# Side-chain swaps in a minibinder against a thioesterase domain-containing protein

The target was a thioesterase domain-containing protein from Paenibacillaceae.

Target sequence: MNRGDRQEAKDSLQRLAEAARGTFWEYLGCRFVARTASRIEIALDVQDHHLNLLGILHGGVHAALLDNAMGLAAMSARPGYKVVTTNLNIHYLAPVGKSPLSVTAEVIHLSRKLITVSGTVRTAGTEHDLLLACGTGSFRIIE

Starting binder sequence: SIFRRARSFVDKLPPKGNAKLFQHYFSILVFIDEGDEEGMKREMRKLKKELPEEDAKEAEEILN

The two are predicted to dock like this:
Amino acid sequence: MNRGDRQEAKDSLQRLAEAARGTFWEYLGCRFVARTASRIEIALDVQDHHLNLLGILHGGVHAALLDNAMGLAAMSARPGYKVVTTNLNIHYLAPVGKSPLSVTAEVIHLSRKLITVSGTVRTAGTEHDLLLACGTGSFRIIE
Amino acid sequence: SIFRRARSFVDKLPPKGNAKLFQHYFSILVFIDEGDEEGMKREMRKLKKELPEEDAKEAEEILN
Repeated sequence: MNRGDRQEAKDSLQRLAEAARGTFWEYLGCRFVARTASRIEIALDVQDHHLNLLGILHGGVHAALLDNAMGLAAMSARPGYKVVTTNLNIHYLAPVGKSPLSVTAEVIHLSRKLITVSGTVRTAGTEHDLLLACGTGSFRIIE
Repeated sequence: SIFRRARSFVDKLPPKGNAKLFQHYFSILVFIDEGDEEGMKREMRKLKKELPEEDAKEAEEILN
């Protein structure tokens, strides 16, 4: 890969980060990791302000991460259309403190007006990949 | 190719927290990745409407 190709890749990542500027995405500290045909991966490094009063990752943060990842997966499945969240169903499976997280979402069903997406929140480690939460989401295609 | 020109164009026009521009960017990149030239062009035209005149002219040049 020459220097110009590397700069293009870096500029694309920077543009995606700037797209999130001034939004809840940025406030949470989300990072875009990868996209394939129907799958999205994002990341979050858990900080003190993400923790609840018990010192573990807030359930609301799990929900925000899943909504963010699932929403991008829905947008990826219907490029050029607006989508809105109509339902999130979440199972909180394990507590976590400060840790890097990997959040994945995958479209599991696509109809004319609705998109059904599944997702998981996992620790992002080299040795132990712990499932912290999982769920489904429904998105309505508007326009 | 038109795909390379389109990607370079959107890479240099950061959306600056504008959710409408983010949607257009994301959709254009998806269409490019899928090889859908007509979808990409359609979304570029939508993006053009949200841009200042000088940027919109550059987008039009890519579309032609």

All structures and binding outcomes described here were computed, and none was measured.

## 1. Q23W/F31V

The Q23W/F31V mutant scored below the starting design, which served as the reference. In the binder's second helix, Gln23 had rested against target Met75 and Lys82, whereas Trp23 reached only Met75. Val31 met target Pro79 as Phe31 had, but binder Ser27 lost that contact. The bulky indole may have shifted the helix, although neither swap was isolated.

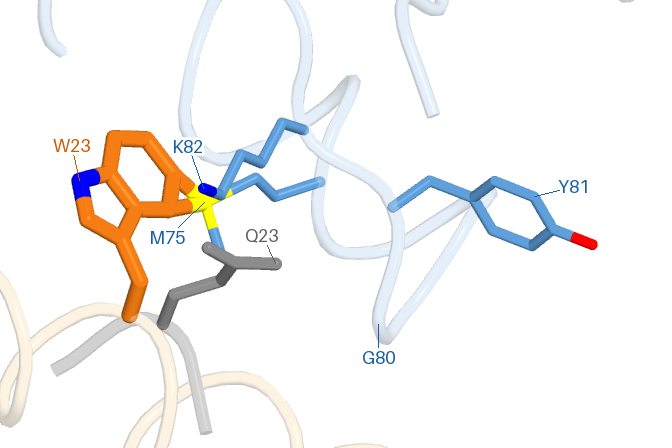
Q23W beside target Met75 and Lys82, with the old side chain gray, the new one orange and target residues blue. Throughout, dashed lines are the polar contacts of just the one model drawn; a bond that most other predictions lack is treated as absent in the text.

## 2. F26V

F26V was predicted to bind far worse than the reference. Binder Phe26, in the second helix, had packed against target Leu72, Met75 and Ser76. Valine reached target Leu16 but lost Ser76, and the salt bridge from binder Asp11 to target Arg15 disappeared. A short, branched side chain probably filled this largely nonpolar patch less well than a ring.

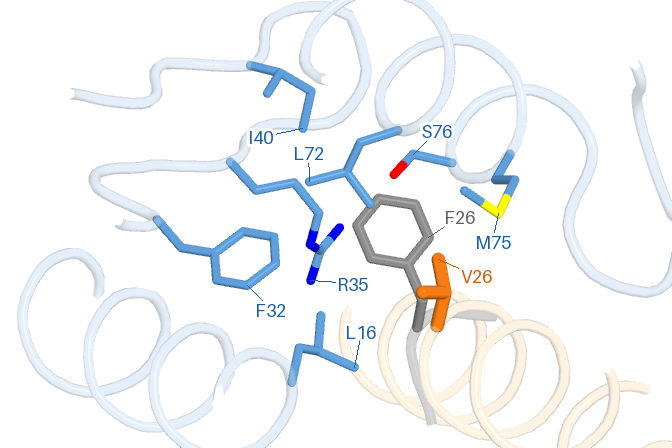
F26V among target Leu16, Leu72, Met75 and Ser76.

## 3. D11E/F31W

Together, D11E/F31W were predicted to destabilize the complex. In the binder's first helix, Glu11 kept the hydrogen bond to target Ser12 but exchanged the Arg15 salt bridge for a backbone hydrogen bond. Trp31 stayed on target Pro79, while binder Lys46 lost its bond to target Gly80. Either lost polar interaction could have contributed.

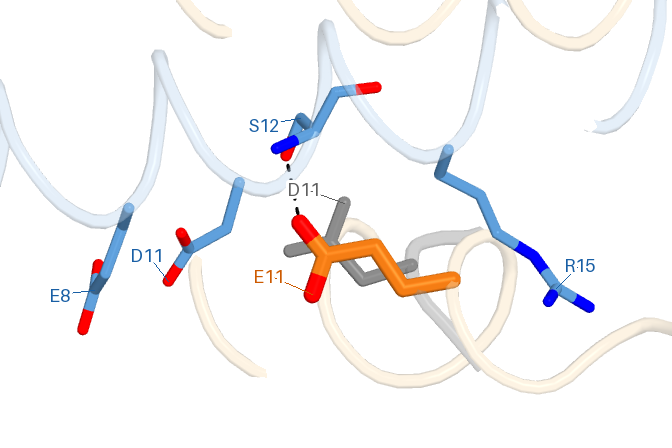
D11E near target Ser12 and Arg15.

## 4. F22W

F22W scored above the reference and replaced it. In the binder's second helix, Phe22 had contacted target Leu16, Leu72 and Met75. Tryptophan gave up Leu72 but hydrogen-bonded to the Leu16 backbone, and binder Phe26 also reached Leu16. The indole NH, a donor that phenylalanine lacks, may explain the gain.

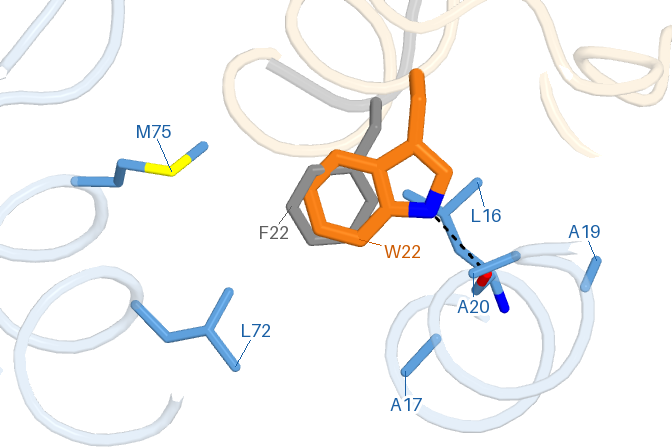
F22W with target Leu16, Leu72 and Met75.

## 5. F3V

The F3V mutant scored about level with the new reference and was not kept. Near the binder's N terminus, Phe3 had touched target Met1, and valine touched both Met1 and Asp5. The ring appeared dispensable here.

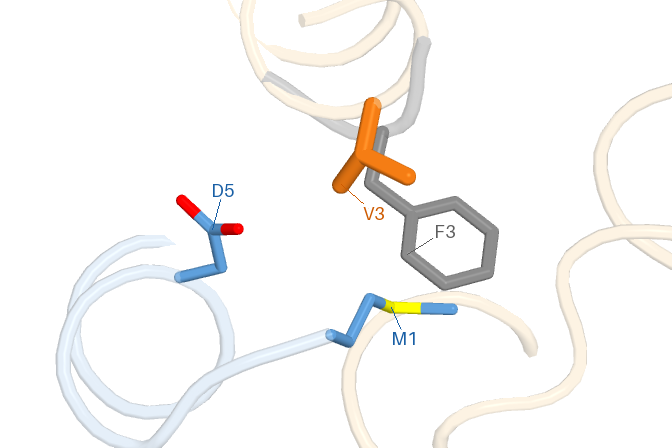
F3V beside target Met1 and Asp5.

## 6. I32V/E34P

Predicted binding was far worse with I32V/E34P. Late in the binder's second helix, Ile32 had contacted target Ala9, and Glu34 had formed a salt bridge with target Arg35. The mutant could not be placed reliably, leaving its contacts unknown. Proline removed a charge and may have distorted the helix, but the smaller valine could also have mattered.

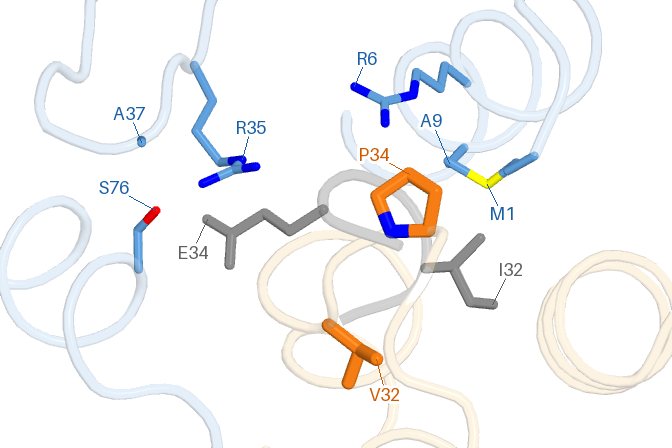
I32V/E34P laid onto the reference pose, near target Ala9 and Arg35.

## 7. S27L/L29G

S27L/L29G scored far below the reference. In the binder's second helix, Ser27 had touched target Pro79 and hydrogen-bonded to the Gly80 backbone, while Leu29 had lain against target Ser12, Leu13 and Leu16. No dependable binding geometry emerged. Losing the hydroxyl, losing nonpolar packing and loosening the helix with glycine were all plausible causes.

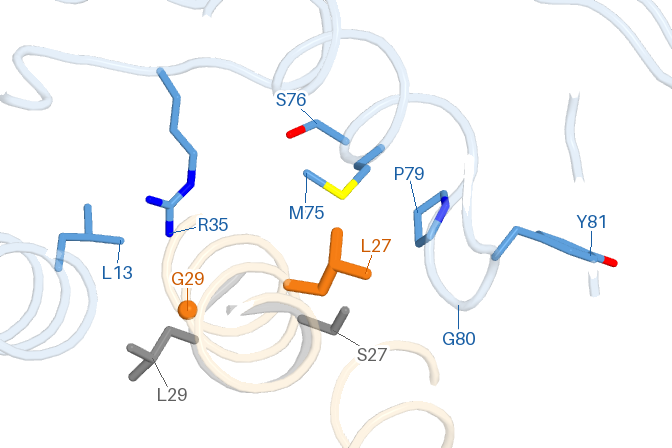
S27L/L29G with target Leu13, Pro79 and Gly80.

## 8. S27L/G35Q

The S27L/G35Q pair was predicted to destabilize the complex greatly. Leucine again removed the binder hydroxyl that bonded to target Gly80. Binder Gly35, in a loop, had only grazed target Met1, though its flexibility may have helped the chain turn. The mutant's position was uncertain, so no new contacts could separate these explanations.

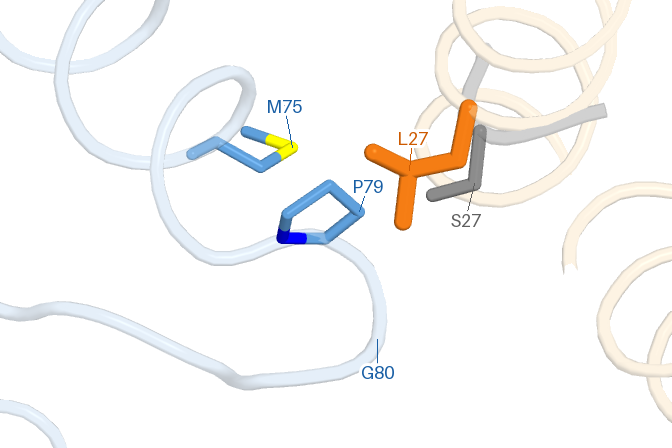
S27L near target Met75, Pro79 and Gly80.

## 9. F26N/L29N

With F26N/L29N, the binder scored far below the reference. Its Phe26 had covered target Leu13, Leu16, Leu72, Met75 and Ser76, with its Leu29 sharing Leu13 and Leu16. The mutant had no trustworthy placement. Small polar amides probably suited this hydrophobic surface poorly, since burying them costs favorable interactions with water.

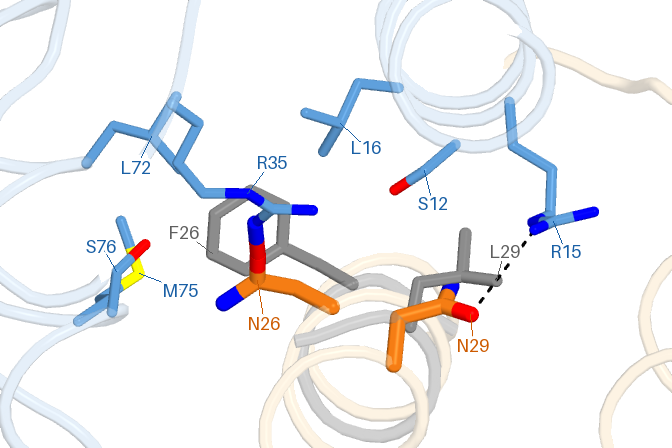
F26N/L29N among target Ser12, Leu16, Leu72 and Met75.

## 10. R4Y

R4Y left predicted binding essentially unchanged, and the reference stood. Arg4, in the binder's first helix, had formed a salt bridge with target Asp5, whereas tyrosine merely brushed target Glu8. That charge pair apparently contributed little.

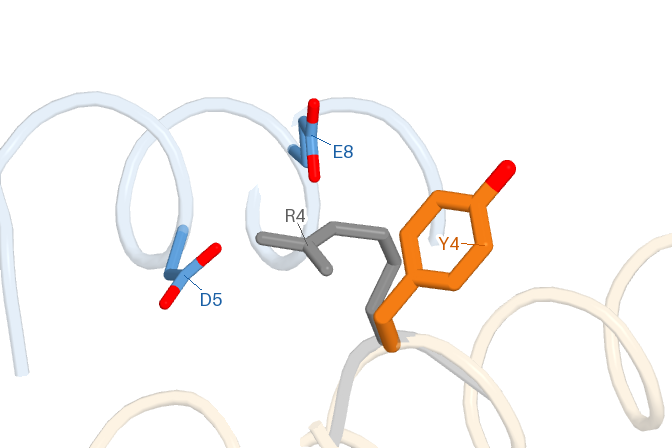
R4Y beside target Asp5 and Glu8.

## 11. D11Y/Q23E

The D11Y/Q23E mutant was predicted to bind much worse. Binder Tyr11 hydrogen-bonded to target Ser12 and leaned on Arg15, but lacked aspartate's salt bridge. Binder Glu23 gained a salt bridge with target Lys82 while losing glutamine's bond to the Tyr81 backbone. The new contacts did not clearly explain so large a drop, although placing a charge against target Met75 may have been costly.

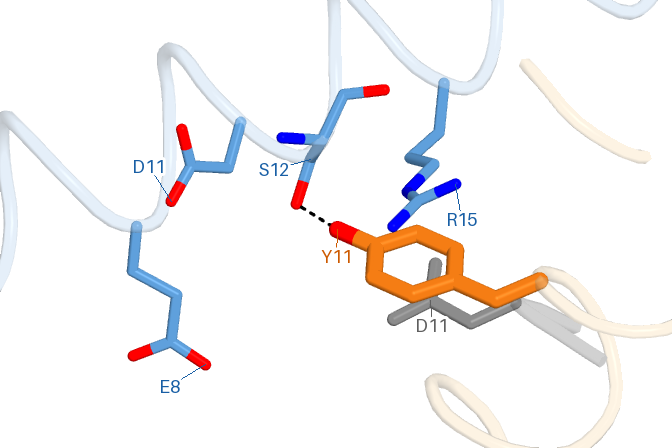
D11Y near target Ser12 and Arg15.

## 12. P14A/P15G

P14A/P15G was predicted to stabilize the complex, and both swaps joined F22W in the reference. In the binder's first helix, Pro14 had made no consistent contact and Pro15 had touched target Leu16. Ala14 now met target Arg15 and formed a hydrogen bond between its backbone and that of target Ala19. The backbone of binder Gly15 bonded to target Arg21. Proline is rigid and lacks an amide hydrogen, so replacing the pair may have freed the main chain for these bonds.

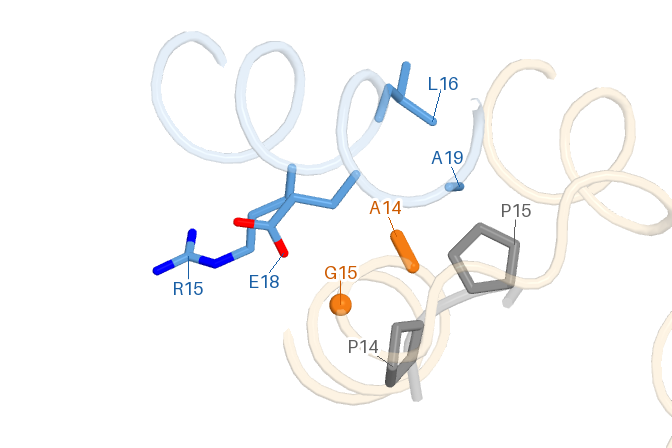
P14A/P15G with target Arg15, Leu16 and Ala19.

## 13. D33N

D33N scored below the updated reference. Asp33, late in the binder's second helix, had contacted target Met1 and formed a salt bridge with Arg35, but asparagine scarcely reached either. Because the two side chains are similar in size, the missing negative charge was the likely cause.

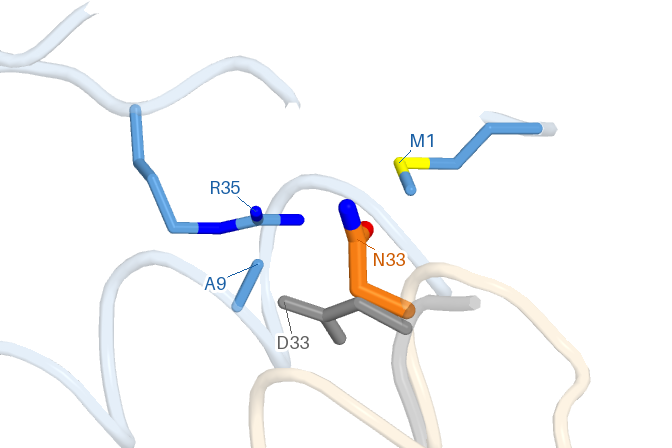
D33N beside target Met1 and Arg35.

## 14. W22F/Q23V

Better binding was predicted for W22F/Q23V, which became the reference. Back as phenylalanine, binder residue 22 lost its hydrogen bond to target Leu16 and its contacts with target Ala19, Ala20 and Met75, settling against Leu16, Phe32 and Leu72. Binder Val23 kept target Met75 but gave up Lys82 and the Tyr81 bond. These mostly lost contacts did not explain the gain. Valine may have suited the methionine surface, but it was not tested alone.

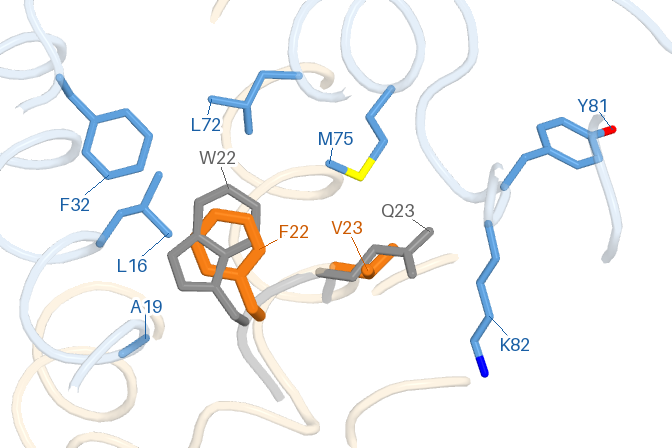
W22F/Q23V among target Leu16, Phe32, Leu72 and Met75.

## 15. S27L/F31L

The S27L/F31L mutant scored far below the reference. Binder Leu27 touched target Met75 and Gly80, without serine's Gly80 hydrogen bond or Pro79 contact. Binder Leu31 remained on target Pro79, as Phe31 had. All the mutants containing S27L fared badly, which implicated the serine, though each carried another swap.

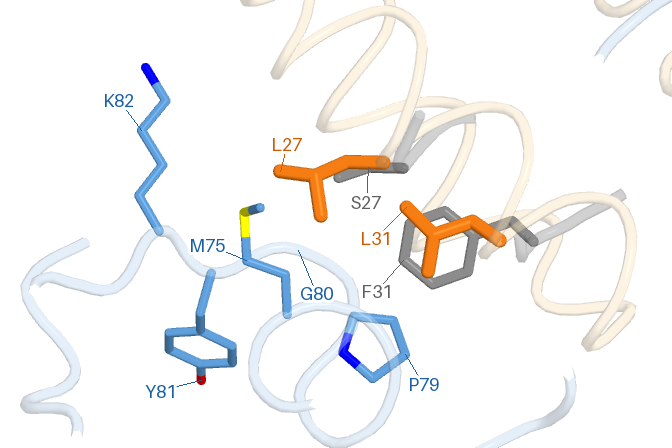
S27L/F31L near target Met75, Pro79 and Gly80.

## 16. R7Y

R7Y was predicted to destabilize the complex and was not kept. In the binder's first helix, Arg7 had lain against target Glu8 and hydrogen-bonded to Ser12. Tyrosine touched both but bonded to the Glu8 backbone instead. Losing the Ser12 bond, or a positive charge beside glutamate, may have outweighed the salt bridge regained between binder Asp11 and target Arg15.

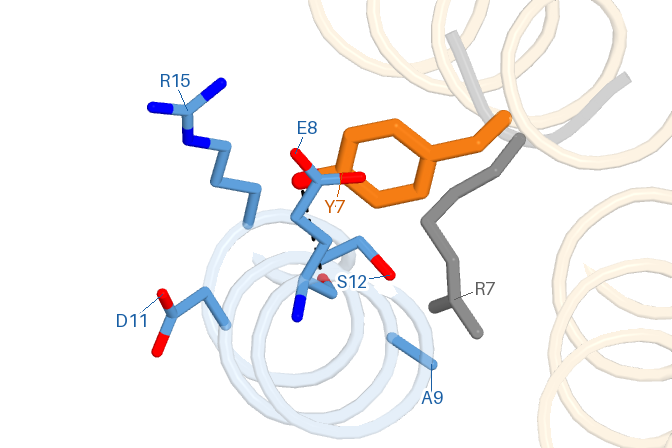
R7Y beside target Glu8 and Ser12.

## The final design and what the predictions favored

The best design was mutant 14, which scored far above the start. It carried P14A/P15G/Q23V, with position 22 back at its original phenylalanine.

Final binder sequence: SIFRRARSFVDKLAGKGNAKLFVHYFSILVFIDEGDEEGMKREMRKLKKELPEEDAKEAEEILN

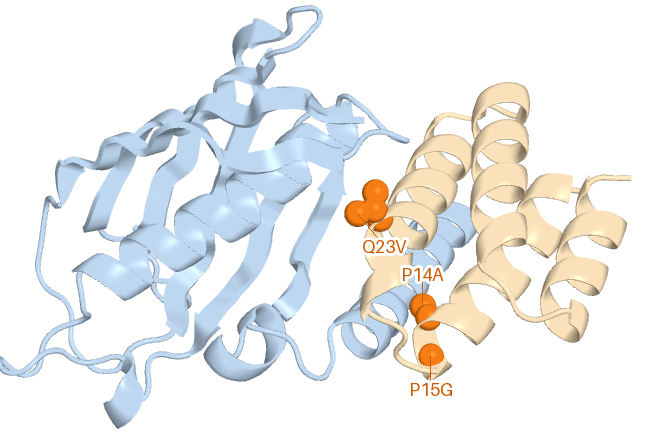
The final complex, with the target pale blue, the binder pale orange and the P14A/P15G/Q23V positions as orange spheres.

The predictions favored a hydrophobic face on the binder's second helix, against target Leu16, Leu72 and Met75. It comprised an aromatic residue at 22, a small nonpolar one at 23, phenylalanine at 26 and leucine at 29. Only the preference at 26 was shown by a single swap that removed the ring. At 22, both phenylalanine and tryptophan appeared in improved designs.

Around that face, the preferred binders had a negative charge at 33 for target Arg35, serine at 27 for the target Gly80 backbone, and Arg7 and Asp11 facing target Glu8, Ser12 and Arg15. Small residues in place of proline at binder positions 14 and 15 were favored as a pair, while positions 3 and 4 tolerated the swaps tried.

The predictions argued against shrinking binder Phe26, neutralizing Asp33 or replacing Arg7 with tyrosine. With less certainty, because the swaps came in pairs, they also disfavored leucine at 27, glycine or asparagine at 29, tryptophan or glutamate at 23, proline at 34, and replacing Asp11 or Phe31.